Scientist: The target is a DNA alkylation repair protein from Bacteroidales: MLRGGRLWGYLINLEKCSLDERLAMLTRYVPVLDNWAVCDSYCAHAKWMTRADKVALWAFLERWFDSEREFEVRFAVVVAMCYFLNEEWLDKVYERINSLYFGRIKSKYKTVKGKPKVAQQGTVQGAEPYYVRMGVAWLLATALAKFPDQTRAYVRSSNLPEDVVKLYVRKARESFRTRTVEAV

The starting minibinder is: MSEEEEEYEEAVKEELRELLDQLDEAEDNGEDPEIGIELFEKIVELQEENPDILHPPFQFEIMDRIVRKN

The two are predicted to dock like this:
């Protein structure tokens, strides 16, 4: 289609419609996400989520958290980071991140020396979805800035893979807001 | 990292900040949606062209105003 998915997400954000209608459009849009720039930019400009019914929105995210496709899971992670890192939802976010099954997520990327590289065609590298792992690390570093005590307590008790925890510590050291805050 | 590399990285980050400010302004002023679509496309393209500079960790700084509101 000449009107591919890159720009359609922004139009969804502008539409004057009910929450149900918007979530129906998103159900068709989220599966077309295939890179971090479009995914993250869409989420950052979905400002209607600030005022949306959070119970309904969270219920909508659950299917994407459960997805096998890297950018569907990343979509859920980034939305949670943008709109759910608050006292009401923080514990649910922690619980959901802790229960992610990284091993079932299919990715065309792998990590080589700390950077994403496209995996070889025909090779399934599903154990280490880079953009989901980094998204979780980013979410936790963001949470550390807002909720330092709770985030440290969560990370200490979590079932997160060791490499995700290492990415989180690195993210915390790279940000001026958190580089002087103990991450664990 | 050389001084030239640091200056280039800051210029790219500043360009992103300017585009984000322009998009916020266009939305706040109720400007024609085509203006917002064009700015959104430029923001995405800048990120795709500069993945080592504007990778998700840097977007953390830019997206902070959304995170703080929620």
């Amino acid at each position: 289609m000449l009107r591919g998915g890159r720009l359609w997400g922004y139009l969804i954000n502008l539409e004057k419609c009910s929450l149900d209608e918007r979530l129906a459009m998103l159900t068709r849009y989220v599966p077309v996400l295939d890179n971090w720039a479009v995914c993250d930019s869409y989420c950052a400009h979905a400002k209607w989520m600030t005022r949306a019914d959070k119970v309904a929105l969270w219920a909508f995210l659950e299917r994407w958290f459960d997805s096998e496709r890297e950018f569907e899971v990343r979509f859920a992670v980034v939305v949670a980071m943008c709109y759910f890192l608050n006292e009401e939802w923080l514990d649910k976010v922690y619980e959901r991140i802790n229960s992610l099954y990284f091993g079932r997520i299919k990715s065309k990327y792998k990590t080589v020396k700390g950077k994403p590289k496209v995996a070889q065609q025909g090779t399934v590298q599903g154990a280490e979805p880079y953009y989901v792992r980094m998204g979780v690390a980013w979410l936790l570093a963001t949470a550390l800035a807002k909720f330092p005590d709770q985030t440290r307590a969560y990370v200490r008790s979590s079932n997160l893979p060791e490499d995700v925890v290492k990415l989180y510590v690195r993210k915390a050291r790279e940000s001026f807001r958190t580089r002087t805050v103990e991450a664990v | 990292m050389s001084e030239e590399e640091e200056e280039y990285e800051e210029a790219v980050k500043e360009e992103l900040r300017e585009l984000l400010d322009q998009l916020d302004e266009a939305e706040d002023n109720g400007e024609d949606p085509e203006i917002g679509i064009e700015l959104f496309e430029k923001i995405v393209e800048l990120q795709e062209e500069n993945p080592d500079i504007l990778h998700p960790p840097f977007q953390f700084e830019i997206m902070d105003r959304i995170v703080r509101k929620n």

Colleague: All the structures and binding effects here come from computation, not measurement.

Scientist: Is the binder's Asp52 to Asn mutant predicted to bind more poorly than the starting design?

Colleague: Yes, far more poorly. Asp52, in helix 3, only grazes the target's Lys115, yet with Asn no reliable complex emerges. So faint a contact doesn't explain the loss. The starting design remains our template.

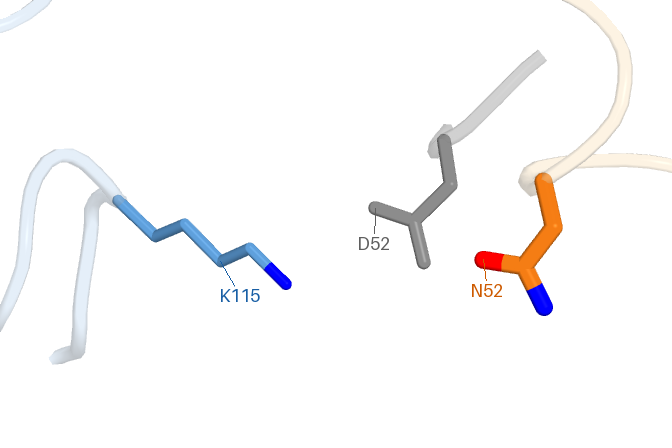
Asp52 to Asn near the target's Lys115, with the old side chain gray, the new one orange and target residues blue. Throughout, dashed lines are the polar contacts of just the one model drawn; the discussion ignores those that don't recur across predictions.

Scientist: How would you describe the predicted impact of Phe60 to Asp, in helix 3?

Colleague: Positive. Phe lies against the target's Trp138, Ala141, Thr142 and Ser175, whereas Asp hydrogen-bonds to Trp138. With the target's Lys171 and Arg177 in the area, an acid may suit this spot better than a greasy ring. Asp60 joins the template.

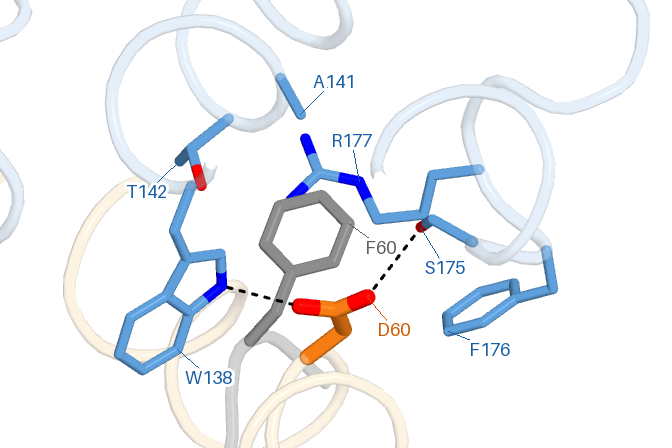
Phe60 to Asp beside the target's Trp138, Ala141, Thr142 and Ser175.

Scientist: Is predicted binding diminished in the Phe40 to His mutant?

Colleague: Yes, severely. Phe40, in helix 2, nestles among the target's Leu7, Tyr10, Ser41, Tyr42 and His45. With His, the binder finds no dependable placement. A smaller, more polar ring presumably fills this largely hydrophobic site poorly.

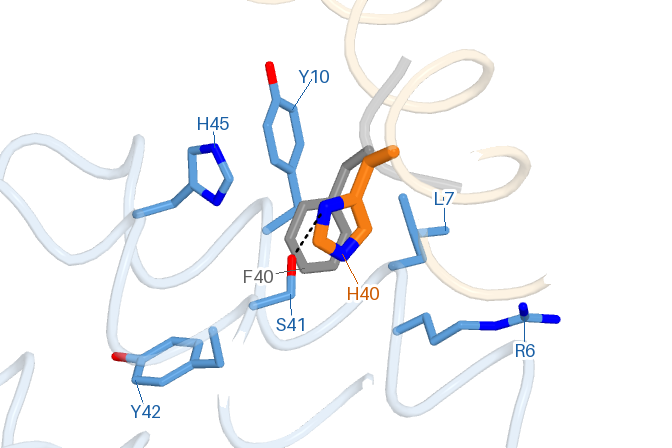
Phe40 to His among the target's Leu7, Tyr10, Ser41, Tyr42 and His45.

Scientist: In what direction, if any, would His55 to Tyr move binding?

Colleague: Sharply upward, by prediction. His55, in helix 3, touches just Trp36 on the target. Tyr keeps that contact, reaches Tyr130, Tyr131 and Met134, and hydrogen-bonds to Arg74. Covering this aromatic patch seems to outweigh some contacts lost farther along the binder's helix. We carry Tyr55 forward.

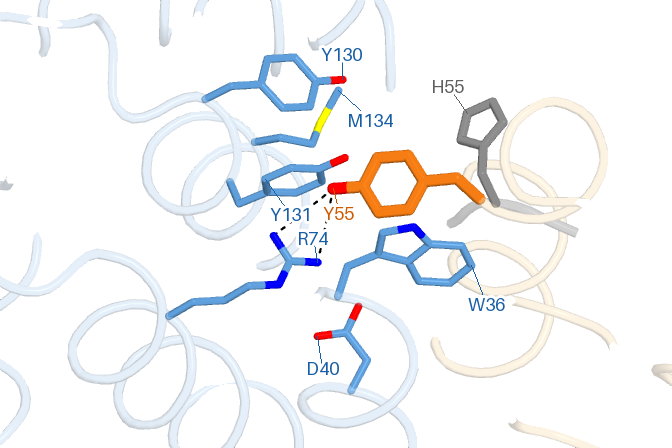
His55 to Tyr with the target's Trp36, Arg74, Tyr130, Tyr131 and Met134.

Scientist: Can you tell me whether Pro56 to Glu, next door, damages the interface?

Colleague: It is predicted to benefit binding. Pro56 makes a backbone hydrogen bond with the target's Lys171. Glu instead forms a salt bridge with Arg170, which probably compensates for approaching the target's like-charged Glu174. Glu56 enters the template.

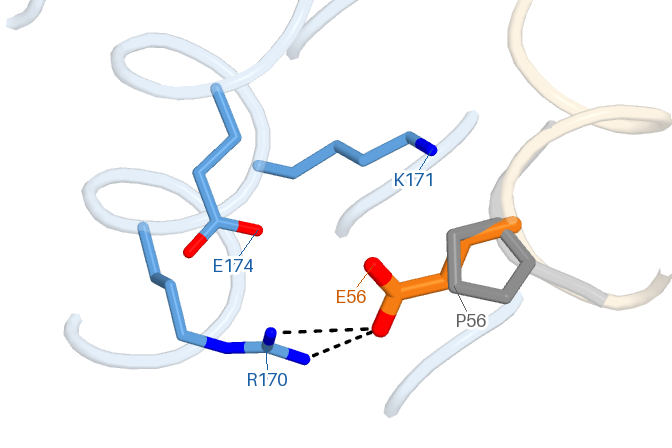
Pro56 to Glu near the target's Arg170, Lys171 and Glu174.

Scientist: How does the Glu45 to Asp mutant fare against the template?

Colleague: About equally, in the predictions. Glu45, in helix 2, skims the target's Arg6, and the shorter Asp forms a salt bridge with it. That may add little because the binder's Glu48 already pairs with Arg6. The template keeps Glu45.

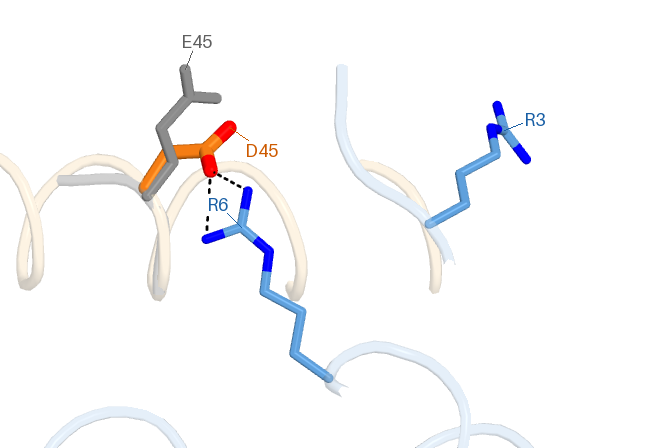
Glu45 to Asp near the target's Arg3 and Arg6.

Scientist: Is the Glu49 to Lys mutant a poorer binder?

Colleague: No, it is predicted to be equivalent. Neither side chain makes lasting contact from this helix 2 position, which likely explains why reversing the charge is tolerated. The binder's Glu56 gains a salt bridge with the target's Lys171, but the replacement isn't kept.

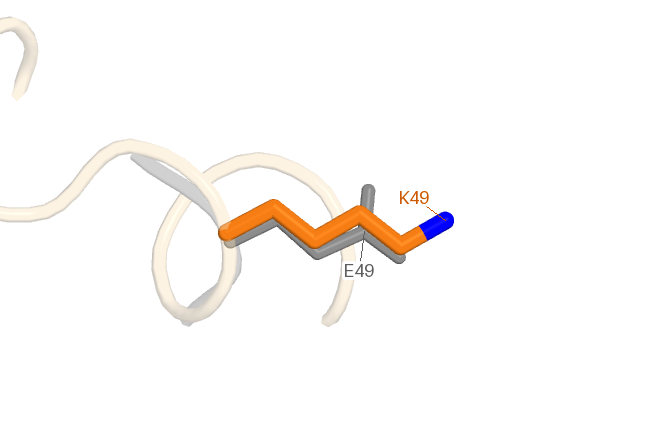
Glu49 to Lys, with no target residue close enough to show.

Scientist: What is the impact of Leu23 to Tyr, in helix 1?

Colleague: Strongly negative, the predictions say. Leu rests against the target's His45, while Tyr makes no persistent contact. The binder's Glu27, Ile37 and Phe58 also lose contacts, suggesting that the bulkier ring disturbs how the helices sit.

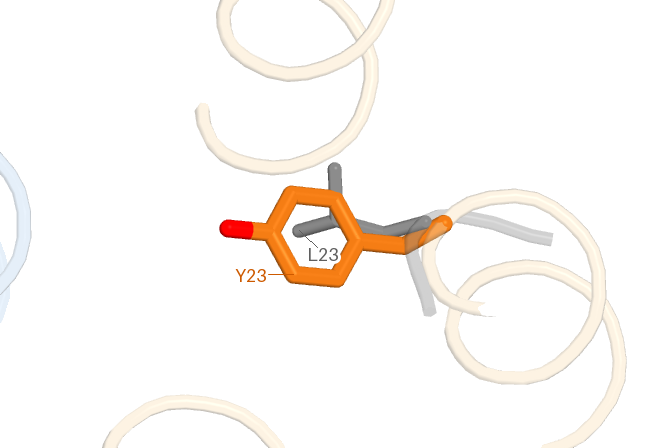
Leu23 to Tyr, with the old binder overlaid on the new pose and no target residue close enough to show.

Scientist: Is binding diminished with Glu48 to Leu, in helix 2?

Colleague: Yes, predicted binding is diminished. Leu trades the salt bridge with the target's Arg6 for contact with Asn35 and Ala37, and some packing elsewhere disappears. The arginine apparently prefers a polar partner here.

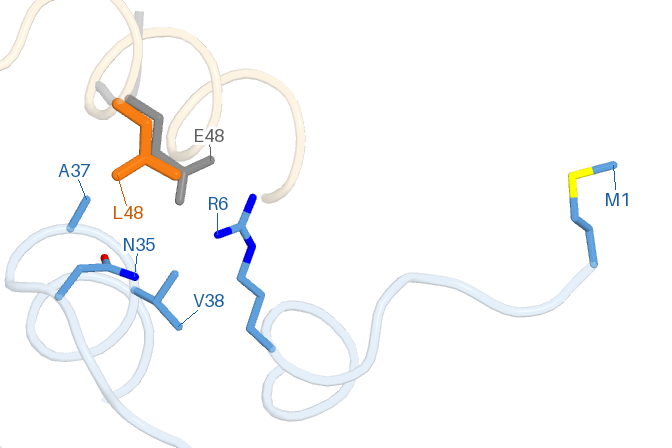
Glu48 to Leu near the target's Arg6, Asn35 and Ala37.

Scientist: Which way, if any, would Glu45 to Lys move binding?

Colleague: It is expected to stay put. Like Glu, Lys merely brushes the target's Arg6. Two acids and a base all perform alike at this position, so its charge seems unimportant. Glu45 stays.

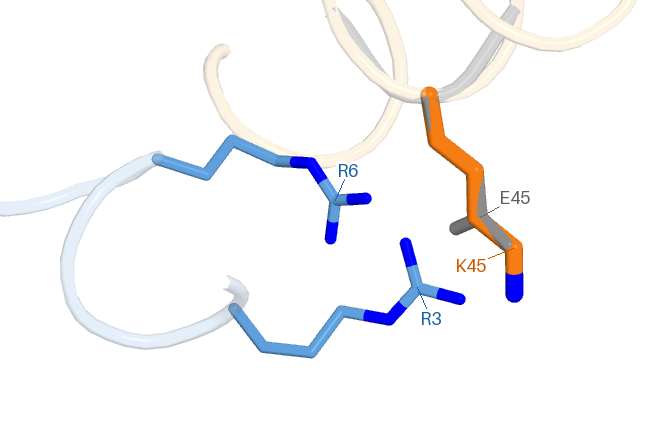
Glu45 to Lys near the target's Arg3 and Arg6.

Scientist: Does Phe40 to Tyr damage the interface?

Colleague: Yes, predicted binding suffers badly. Tyr keeps the target's Tyr10 and Ser41 and hydrogen-bonds to the Ser41 backbone, but loses Tyr42 and His45. The binder shifts, exchanging other contacts too. I infer that the site cannot take the extra hydroxyl in the original arrangement.

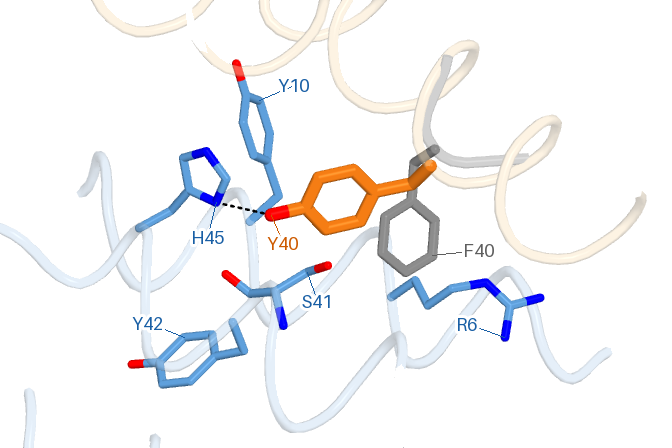
Phe40 to Tyr by the target's Tyr10, Ser41, Tyr42 and His45, with the old binder overlaid on the new pose.

Scientist: How does Ile37 to Val fare?

Colleague: About as well as the template, by prediction. Ile37, in helix 2, touches the target's Tyr10, Leu11 and Leu14, while the smaller Val reaches only Tyr10. The leucine contacts appear dispensable, but with no gain, Ile remains.

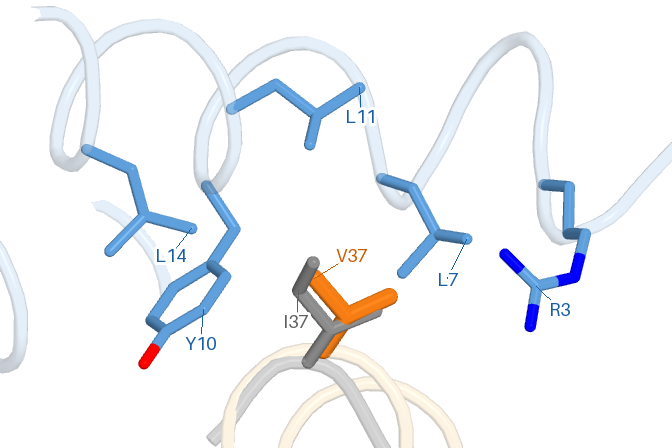
Ile37 to Val beside the target's Tyr10, Leu11 and Leu14.

Scientist: Is the Phe58 to Lys mutant a poorer binder?

Colleague: Yes, a much poorer one in the predictions. Phe58, in helix 3, lies against the target's Trp36, Asp40 and Ser41, and Lys yields no trustworthy complex. Although Lys could in principle pair with Asp40, a flexible, charged chain probably cannot replace the ring's flat surface.

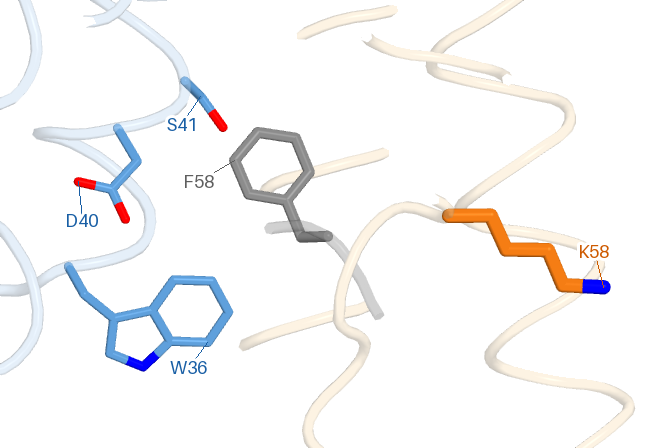
Phe58 to Lys by the target's Trp36, Asp40 and Ser41, with the mutant overlaid on the template's pose.

Scientist: How would you describe the impact of Glu27 to Lys?

Colleague: It is predicted to be strongly negative. Glu27, in helix 1, hydrogen-bonds to the target's Tyr10 and touches Lys47. Lys only leans on Tyr10, the binder moves, and its Phe40 loses part of its packing. The missing hydrogen bond and repulsion from Lys47 are plausible causes.

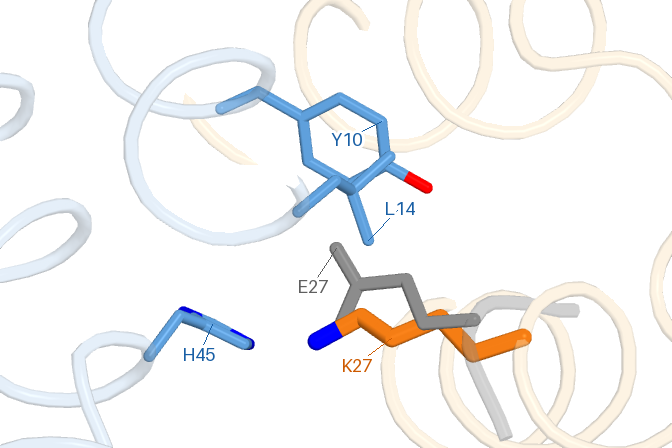
Glu27 to Lys near the target's Tyr10 and His45, with the old binder overlaid on the new pose.

Scientist: Is binding diminished in the Glu41 to Arg mutant?

Colleague: No, predicted binding is undiminished. Glu41, in helix 2, lies against the target's Arg6 and Leu7, and Arg retains Leu7. Either side chain's carbon stem can presumably supply that contact, whatever the charge at its tip. The template is unchanged.

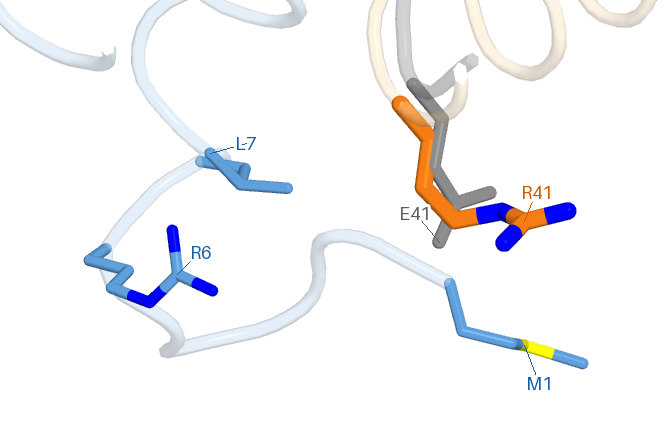
Glu41 to Arg beside the target's Arg6 and Leu7.

Scientist: In what direction would Glu48 to Gln move binding, if at all?

Colleague: In neither direction, as modelled. The salt bridge with the target's Arg6 becomes a hydrogen bond. Since Gln is tolerated and Leu is not, a polar link seems to matter more than a full charge. We keep Glu48.

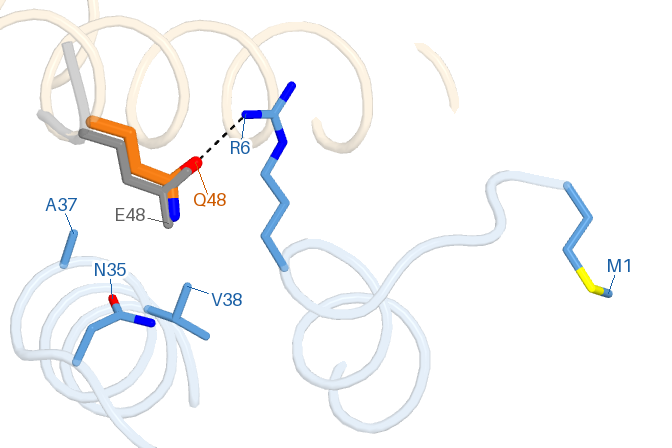
Glu48 to Gln near the target's Arg6, Asn35 and Ala37.

Scientist: Would Phe40 to Leu damage the interface?

Colleague: Yes, binding is expected to suffer greatly. Leu touches the target's Leu7 and Tyr10 but gives up Ser41, Tyr42 and His45, and the binder settles differently. Taken with His and Tyr, this suggests that neither hydrophobicity nor aromaticity alone suffices: the site fits Phe's size and nonpolar ring.

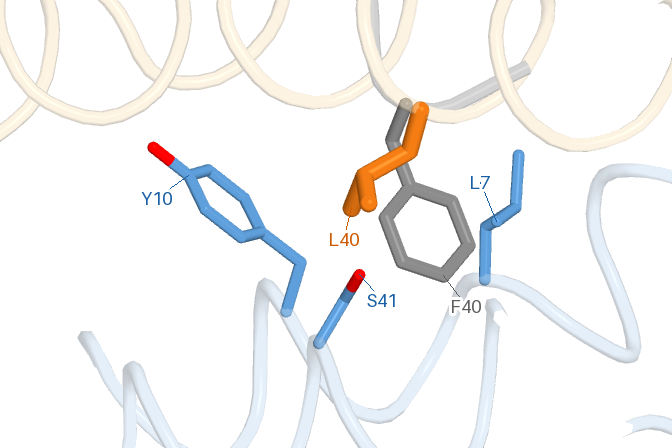
Phe40 to Leu by the target's Leu7, Tyr10 and Ser41, with the old binder overlaid on the new pose.

Scientist: Which design comes out best overall?

Colleague: The template carrying Phe60 to Asp, His55 to Tyr and Pro56 to Glu, which is predicted to bind far better than the start, with a confidently modelled interface: MSEEEEEYEEAVKEELRELLDQLDEAEDNGEDPEIGIELFEKIVELQEENPDILYEPFQDEIMDRIVRKN

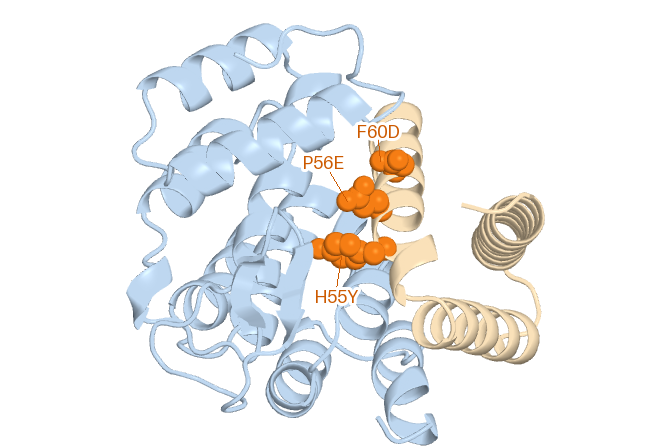
The whole final complex, with the target pale blue, the binder pale orange and side chains that differ from the start as orange spheres.

Scientist: So what does this target want from a binder?

Colleague: The predictions favor three well-fitted aromatic rings: Phe40 against the target's Tyr10, Tyr42 and His45, Phe58 against Trp36 and Ser41, and Tyr55 across Trp36, Tyr130, Tyr131 and Met134.

They also favor acids beside the target's basic residues. In the final model, the binder's Glu56 pairs with Arg170, Asp60 pairs with Lys171, and Glu27 sits by Lys47 while hydrogen-bonding to Tyr10. Binder position 48 needs a polar partner for the target's Arg6, either Glu or Gln. Leu23 is best kept, as is Asp52, though its role is unexplained.

Binder positions 41, 45 and 49 tolerate charge reversal, and 37 accepts Val. The predictions argue against His, Tyr or Leu at 40, Lys at 27 or 58, Tyr at 23, Leu at 48 and Asn at 52.